Antibody Fv design against an Actinomycetes HMA domain-containing protein

The starting design was an antibody Fv modelled against a helix and the adjoining loop of its target, an HMA domain-containing protein from Actinomycetes. Every structure described here, and every gain, loss or tie, was computed rather than measured.

Target sequence: MSETTTYTVTGMTCEHCAASVTEEISELAGVEGVDVVVETGAVTVTSAAPLDESAVRAAVEEAGYALA

Starting design: VH: QVQLVQSGAEVKKPGASVKVSCKASGYTFTDYDINWVRQATGQGLEWMGWIYRSGRFTGYAQKFQGRVTMTRNTSISTAYMELSSLRSEDTAVYYCARFYFGGEINYFDYWGQGTTVTVSS VL: QSVLTQPPSVSAAPGQKVTISCSGSSSLFGRNSVSWYQQLPGTAPKLLIYDDNKRPSGIPDRFSGSKSGTSATLGITGLQTGDEADYYCGTSNSDPDNAYVFGGGTKLTVL

Backbone model:
Amino acid sequence: MSETTTYTVTGMTCEHCAASVTEEISELAGVEGVDVVVETGAVTVTSAAPLDESAVRAAVEEAGYALA
Amino acid sequence: QVQLVQSGAEVKKPGASVKVSCKASGYTFTDYDINWVRQATGQGLEWMGWIYRSGRFTGYAQKFQGRVTMTRNTSISTAYMELSSLRSEDTAVYYCARFYFGGEINYFDYWGQGTTVTVSS
Amino acid sequence: QSVLTQPPSVSAAPGQKVTISCSGSSSLFGRNSVSWYQQLPGTAPKLLIYDDNKRPSGIPDRFSGSKSGTSATLGITGLQTGDEADYYCGTSNSDPDNAYVFGGGTKLTVL
């Protein structure tokens, strides 16, 4: 059963930024999909089980952005 | 010294395909995106698309969707742009360019020398 | 859709000052900084200004940039015949099918 969680990521202003965030979050175990809306900063993650927010935060920071 | 060296000029007939290469040196190739920009004679710069530094993602301008493929081979630090179903309107100089992004700051800091593609019958 | 508008040409005498404007929508200019590119005749474009007003190494300080609201401006003082070129503004965009936008270009003639 898949889980879907939407995070707000600050600092993304372009599609190149979205690709970086998507790549880092996709490396987390159990992630099945990532959908980014640059206009709003909304990042929707589909995963096999609920993700640890601290892991998502670390992935977003590795990409160079911040979790709100 | 950062360099982007492109393949040589091409002459093609309508309906053919062209593949332009862009060999990078002087930096860590996998740290930067590559974008492709073309310019017809006497015209402005036209953004065609980009390929993400890992090669995992691409984005193409709407008018080239379905005709363009951008790839990269990290083992030889080379990016490629292939344009199919060529028309006379595709006659242009094609540039690769290294793209920097961070926060709100985005720019092309190094450009290839350009590759002239001529499409004529 | 997303368009950066530049005058098609400007001209001035050697030693004079010229400005080149670049106008865009608030959705385009409110999110990303502006860069300017110089294209000398027969050559590839070269980065001239980034982050609205910063010069890369090797660009003399007679080239300047600014951005305010929906307008960006490139300023060139002490014009030289070697400044005769096409100038383009550009910025990143959040549309996946149009991720970077260039202005139409401005031809500078030094008379």
């Amino acid at each position: 059963m898949s889980e879907t969680t939407t995070y707000t990521v600050t600092g993304m202003t372009c599609e190149h930024c979205a690709a970086s965030v998507t790549e880092e979050i996709s490396e987390l175990a159990g992630v099945e999909g990532v959908d980014v809306v640059v206009e709003t900063g909304a990042v929707t993650v589909t995963s096999a089980a609920p993700l640890d927010e601290s892991a998502v935060r670390a992935a977003v920071e590795e990409a160079g952005y911040a979790l709100a | 010294q950062v360099q982007l060296v492109q393949s040589g000029a091409e002459v093609k007939k309508p309906g053919a395909s062209v593949k332009v290469s862009c060999k990078a040196s002087g930096y860590t190739f996998t740290d930067y995106d590559i974008n492709w920009v073309r310019q017809a004679t006497g015209q402005g710069l036209e953004w065609m698309g980009w390929i993400y530094r890992s090669g995992r993602f691409t984005g193409y301008a709407q008018k080239f969707q379905g005709r363009v493929t951008m790839t990269r081979n990290t083992s030889i630090s080379t990016a490629y742009m292939e344009l199919s179903s060529l028309r006379s309107e595709d006659t242009a100089v094609y540039y690769c360019a290294r793209f920097y992004f961070g926060g709100e700051i985005n720019y092309f800091d190094y450009w290839g020398q350009g590759t002239t593609v001529t499409v004529s019958s | 859709q997303s368009v950066l508008t530049q005058p098609p040409s400007v001209s001035a005498a050697p030693g004079q000052k010229v400005t080149i404007s670049c106008s865009g929508s608030s959705s385009l200019f409110g999110r990303n900084s502006v860069s300017w590119y110089q294209q000398l005749p027969g050559t590839a474009p070269k980065l001239l200004i980034y982050d609205d007003n910063k010069r890369p190494s090797g660009i003399p300080d007679r080239f300047s940039g600014s951005k305010s609201g929906t307008s960006a401006t490139l300023g060139i003082t002490g014009l030289q015949t070697g400044d005769e070129a096409d100038y383009y503004c550009g910025t990143s965009n959040s549309d996946p099918d149009n991720a970077y936008v260039f202005g139409g270009g401005t031809k500078l003639t030094v008379l």

Residues are numbered sequentially along each chain, not by an antibody scheme. Heavy-chain W50, Y52, F57, F99 and F101 covered the target helix from H16 to E23, and heavy-chain Y52 and S54 hydrogen-bonded to target E23. Heavy-chain G103 and light-chain N32 held the target loop at T13. The light chain also reached target M12, C14, E15, V38 and E39.

1. The heavy-chain E104R variant was predicted to bind about as well as the starting design, which remained the working design. Glutamate and arginine both only grazed target T13, so the charge reversal probably had little to act on.

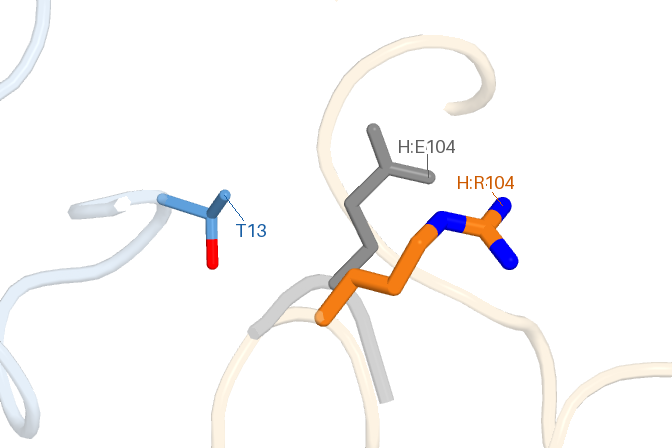
Heavy-chain E104R beside target T13, with the old side chain in gray, the new one in orange and the target in blue. Throughout, dashed lines are the polar contacts of just the one model drawn; the text follows the consensus of the predictions, so the two can differ.

2. Heavy-chain E104I left predicted binding about as tight as before and was not kept. Isoleucine also stayed at the edge of target T13, suggesting that the position was indifferent to side-chain chemistry in this setting.

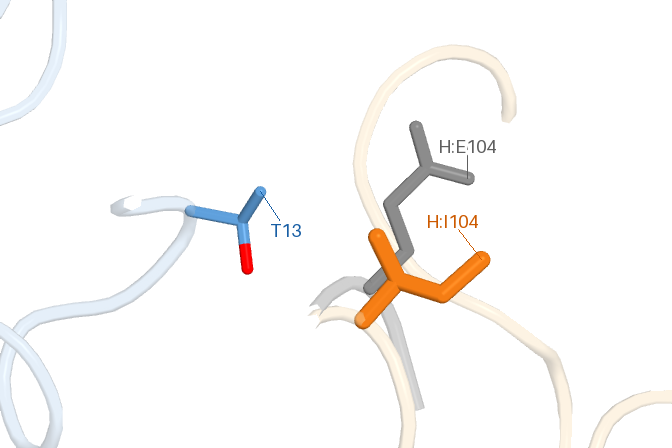
Heavy-chain E104I beside target T13.

3. Heavy-chain F101Y/E104R/N106D, compared with the working design, produced tighter predicted binding and was carried forward. Y101 kept a ring against target H16 and C17, added C14, and hydrogen-bonded to S20 and the H16 backbone. R104 now rested on target T13, while D106 remained peripheral. Elsewhere, heavy-chain D33 gained packing and a hydrogen bond with target H16, and heavy-chain W50 reached target E15. Light-chain N32 lost part of its hold on target T13, and light-chain S94 lost its bond to target E39. Tyrosine plausibly suited this partly polar patch, but no substitution could be credited alone.

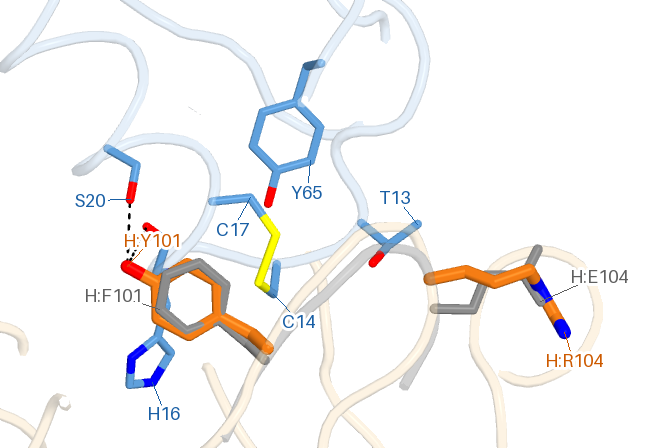
Heavy-chain F101Y/E104R with target T13, C14, H16, C17 and S20.

4. Heavy-chain Y52F/F57Y left the modelled hold on the target tighter, and both substitutions entered the working design. F52 still lay against target A19, S20 and E23, although the hydrogen bond to E23 went with the hydroxyl. Y57 covered target A19, T22 and E23, as phenylalanine had. These contacts did not explain the gain, but they suggested that the lost bond was dispensable.

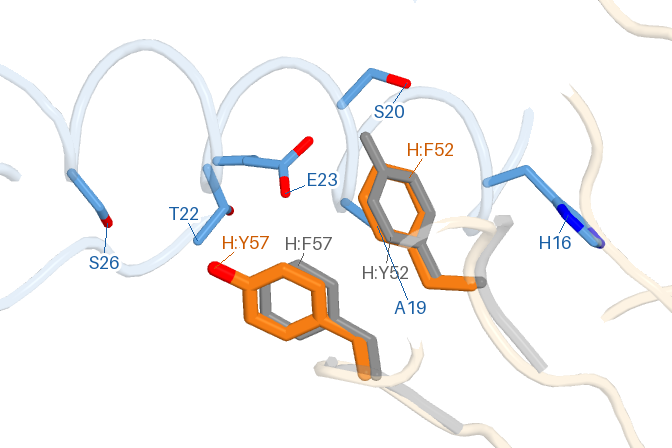
Heavy-chain Y52F/F57Y with target A19, S20, T22 and E23.

5. The computed outcome for heavy-chain F99M/Y101D was a loss against the working design, and the pair was dropped. M99 retained contact with target H16, but D101 only brushed H16 and S20, giving up the tyrosine's packing and hydrogen bonds. Heavy-chain D33 and W50 lost target H16 and E15, respectively, while the light chain gained contacts with target T13 and E39. A short, charged side chain was probably a poor replacement for the ring, though the methionine may have contributed.

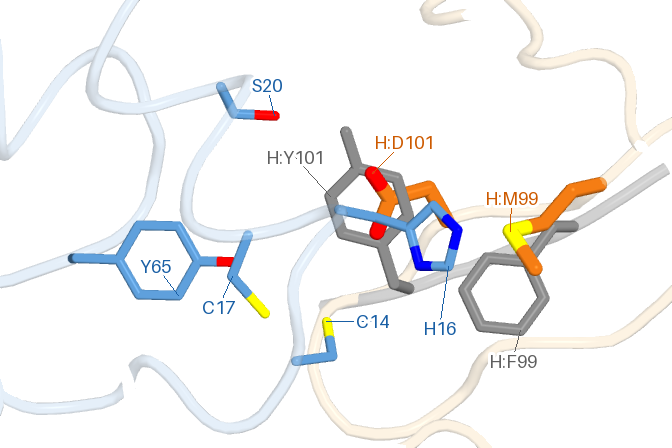
Heavy-chain F99M/Y101D with target C14, H16, C17 and S20.

6. The design bearing heavy-chain Y57S and light-chain N32Y/P96E was predicted to underperform the working design by a wide margin and was set aside. It could not be placed reliably on the target, so its contacts were unknown. Previously, heavy-chain Y57 had covered target A19, T22 and E23, light-chain N32 had bonded to the target T13 backbone, and light-chain P96 had rested on target E15. Removing a ring, crowding the loop and putting an acid near E15 were all possible causes.

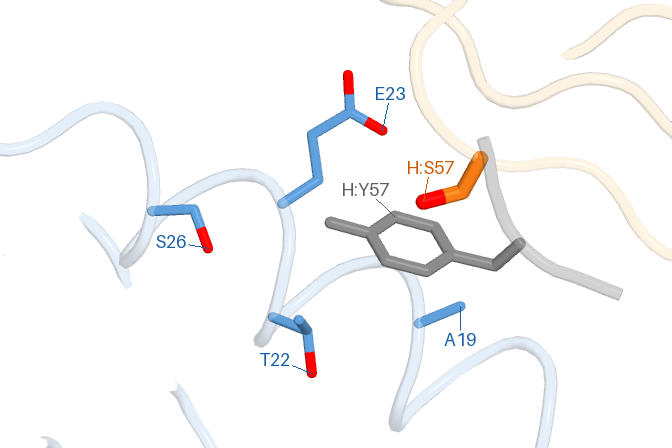
Heavy-chain Y57S with target A19, T22, E23 and S26.

7. The heavy-chain F52H/R53K/S54R variant was expected to bind less avidly than the working design and was not adopted. H52 kept target A19 and hydrogen-bonded to S20, but no longer packed against S20 or E23. K53 lost the arginine's hydrogen bond to target S20 and its salt bridge with E23, while R54 formed its own bridge to E23. The hydrogen bond to target H16 passed from heavy-chain D33 to N35. The relocated salt bridge apparently did not make up for what was lost.

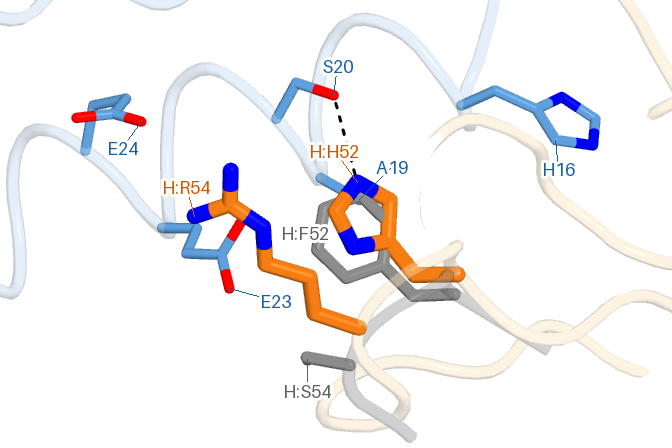
Heavy-chain F52H/S54R with target A19, S20 and E23.

8. Heavy-chain D33N/R104K left the Fv binding far less tightly in the prediction, and the working design stood. No dependable bound structure emerged. D33 had packed against and hydrogen-bonded to target H16, and R104 had lain against target T13. Since position 104 had tolerated very different residues earlier, losing the acid beside the histidine was the likelier cause, although this was not tested alone.

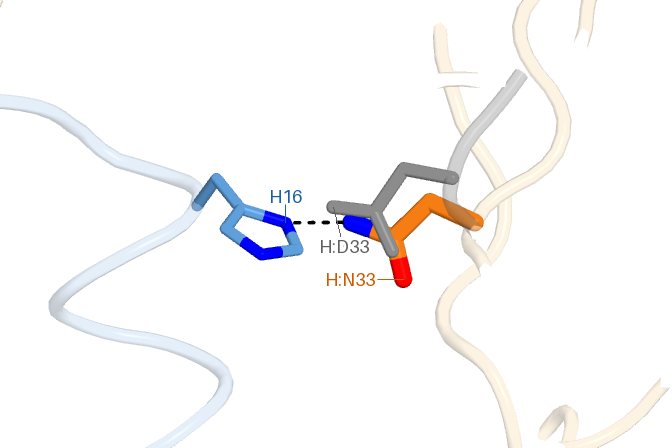
Heavy-chain D33N beside target H16.

9. Light-chain R31Y/D95Y produced much looser predicted binding than the working design and was discarded. R31 had by then only skirted target M12, T13, V38 and E39, and D95 had only skirted target E15. The variant's placement was uncertain, and such faint earlier contacts did not explain so large a loss. The bulky rings may have been hard to fit into these loops.

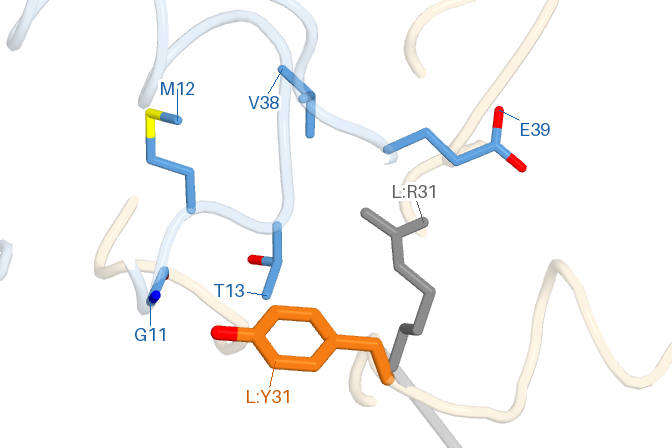
Light-chain R31Y, laid onto the earlier design's pose, with target M12, T13, V38 and E39.

10. Heavy-chain Y101L with light-chain N32Q/D95T left the modelled hold looser than that of the working design and was not kept. Heavy-chain L101 still touched target H16 and C17 but lacked the tyrosine's hydrogen bonds and C14 contact. Light-chain Q32 bonded to target T13 and packed against T13 and C14, while light-chain T95 stayed marginal to target E15. As in design 5, heavy-chain D33 and W50 lost contacts while the light chain gained some, suggesting that the tyrosine helped seat the heavy chain on the helix.

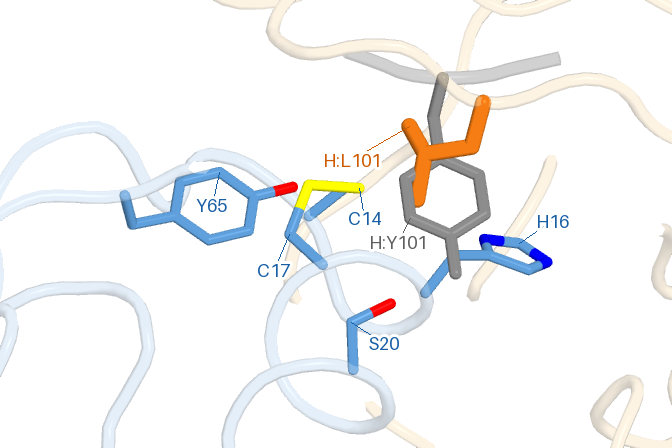
Heavy-chain Y101L with target C14, H16, C17 and S20.

11. For heavy-chain R53H with light-chain N32L, the predicted outcome was a loss, so the working design was unchanged. Heavy-chain H53 scarcely reached target E23, whereas arginine had formed a salt bridge there and a hydrogen bond to S20. Light-chain L32 lay against target T13 without the asparagine's bond to its backbone. Histidine is shorter than arginine and mostly neutral, and a leucine side chain cannot hydrogen-bond, so either substitution could have been responsible.

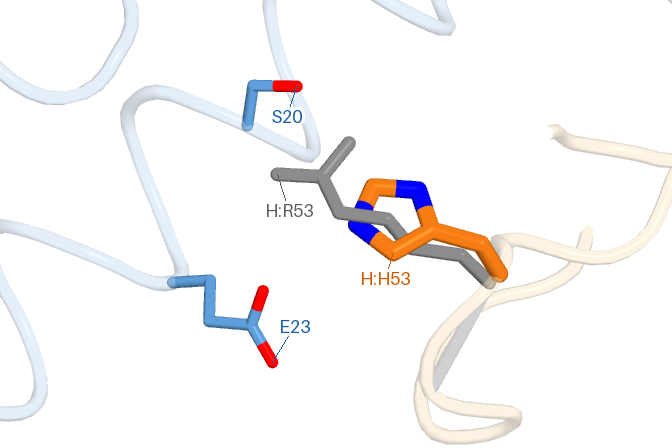
Heavy-chain R53H with target S20 and E23.

12. The design bearing light-chain S92A/D95G/P96L underperformed the working design in the calculation and was dropped. Local contacts changed little: A92 grazed target C14 but no longer T13, G95 grazed E15, and L96 rested on E15 as proline had. Heavy-chain D33 lost its hydrogen bond to target H16, while contacts appeared with target T13, E23 and E39. The contacts gave no clear explanation, though adding glycine and removing proline may have made the loop too flexible.

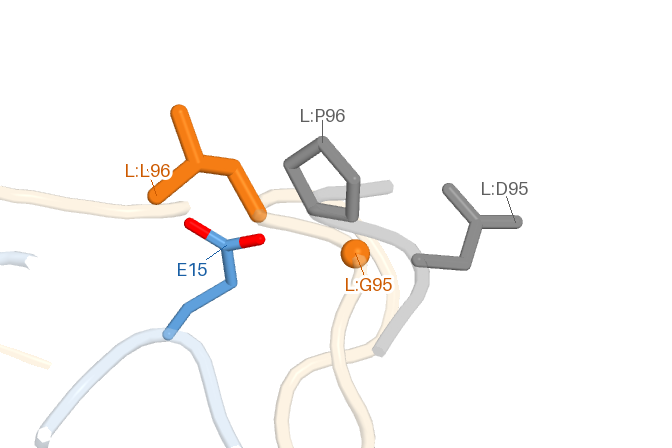
Light-chain D95G/P96L beside target E15.

13. The heavy-chain D33T/S54K/Y101L variant was predicted to bind far less avidly than the working design and was rejected. Its position on the target was unresolved. D33 and Y101 had both packed against and hydrogen-bonded to target H16, and S54 had bonded to target E23. Disturbing these partners of H16 together was a plausible cause, but the lysine's share was unknown.

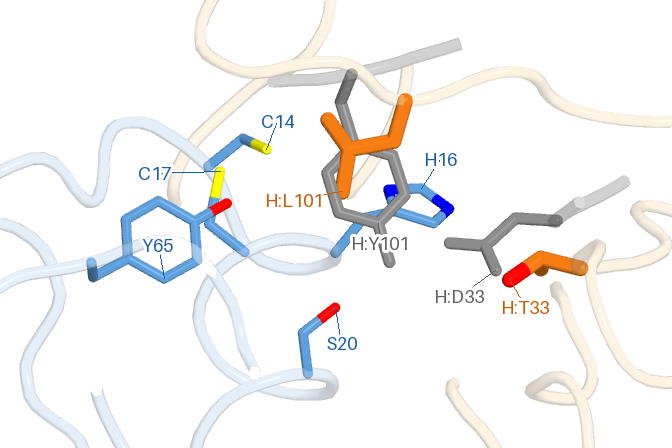
Heavy-chain D33T/Y101L with target C14, H16, C17 and S20.

14. Heavy-chain Y101R left predicted binding much weaker, and the tyrosine was retained. The variant gave no trustworthy bound arrangement, but here the loss belonged to a single substitution. A flexible, positively charged side chain probably could not reproduce the fit of a flat ring over target C14, H16 and C17. Aspartate and leucine had also appeared there only in designs predicted to be weaker, consistent with a preference for an aromatic residue.

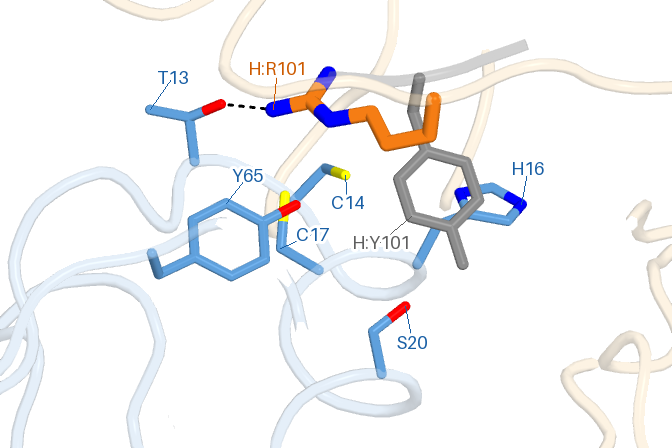
Heavy-chain Y101R with target C14, H16, C17 and S20.

15. Heavy-chain G103Y produced much tighter predicted binding and became part of the working design. Glycine had offered only a backbone hydrogen bond to target T13. Tyrosine instead packed against target T10, G11 and Y65 and hydrogen-bonded to T10. Its neighbour, heavy-chain R104, gained packing and a backbone-to-backbone bond with target G11. Heavy-chain N35 replaced D33 as hydrogen-bond partner to target H16, heavy-chain S54 lost its bond to target E23, and heavy-chain Y57 left target T22. Covering new loop surface appeared to outweigh these losses.

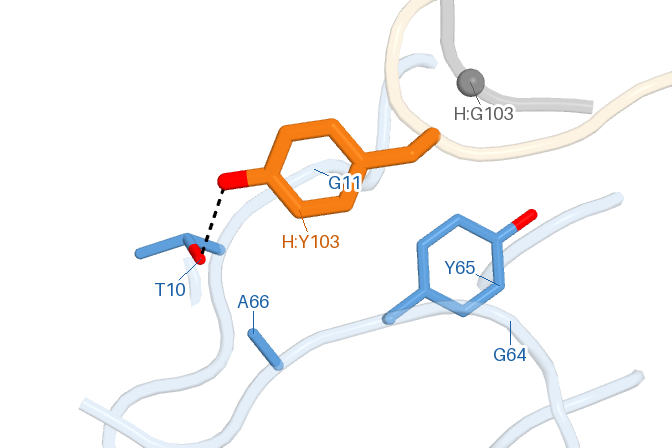
Heavy-chain G103Y with target T10, G11 and Y65.

16. Heavy-chain D33E/F52L/R104S left the computed hold far looser than that of the working design and was not carried forward. No reliable complex was obtained. D33 had lain against target H16, F52 against target A19, S20 and E23, and R104 against target G11. Lengthening the acid, removing the ring and shortening the arginine could each have disturbed a different part of the site, and their effects could not be separated.

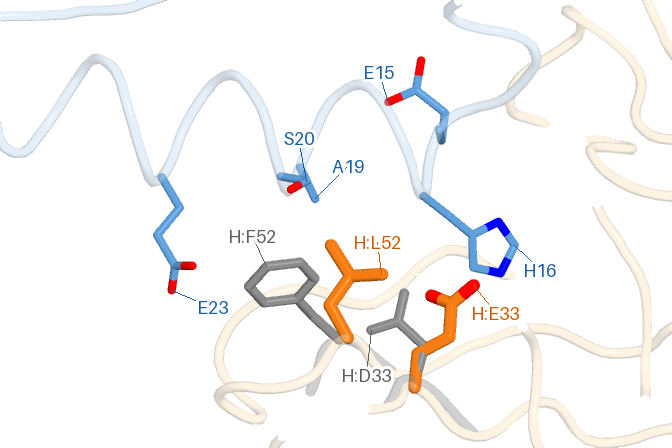
Heavy-chain D33E/F52L, laid onto the earlier design's pose, with target H16, A19, S20 and E23.

The best design overall was design 15, carrying heavy-chain Y52F/F57Y/F101Y/G103Y/E104R/N106D and the original light chain. It was predicted to bind far better than the start, with moderate confidence in the modelled interface.

Final design: VH: QVQLVQSGAEVKKPGASVKVSCKASGYTFTDYDINWVRQATGQGLEWMGWIFRSGRYTGYAQKFQGRVTMTRNTSISTAYMELSSLRSEDTAVYYCARFYYGYRIDYFDYWGQGTTVTVSS VL: QSVLTQPPSVSAAPGQKVTISCSGSSSLFGRNSVSWYQQLPGTAPKLLIYDDNKRPSGIPDRFSGSKSGTSATLGITGLQTGDEADYYCGTSNSDPDNAYVFGGGTKLTVL

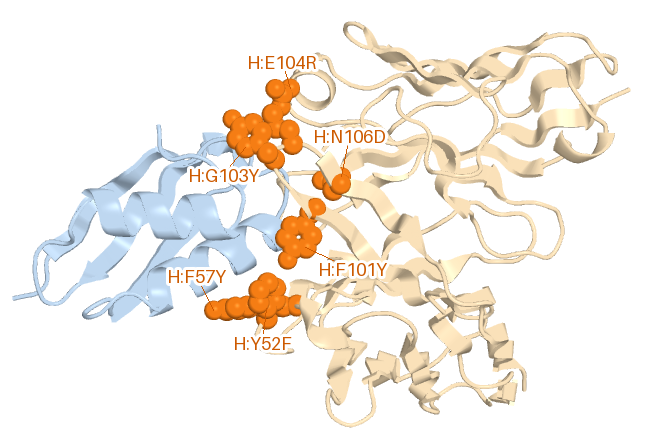
The whole final complex, with the target in pale blue, the binder in pale orange and the side chains that differ from the start as orange spheres.

The predictions favored a binder that laid aromatic side chains along the target helix and extended onto the neighbouring loops. The clearest evidence was for tyrosine at heavy-chain 101, over target H16 and C17, and at heavy-chain 103, against target T10, G11 and Y65. Heavy-chain W50, F52, Y57 and F99 completed the aromatic surface. Polar support came from heavy-chain D33 and N35 at target H16, heavy-chain R53 at target S20 and E23, the heavy-chain R104 backbone at target G11, and heavy-chain D106 at target T13. Compact light-chain residues N32, S92, S94 and P96 lined target T13 to E15, with S94 also reaching V38 and E39.

The predictions disfavored replacing the ring at heavy-chain 101, most clearly with arginine. On the weaker evidence of combined substitutions, they also argued against changing heavy-chain D33 or R53, putting smaller residues at heavy-chain 52 or 57, adding tyrosines to the light-chain loops, and replacing light-chain P96.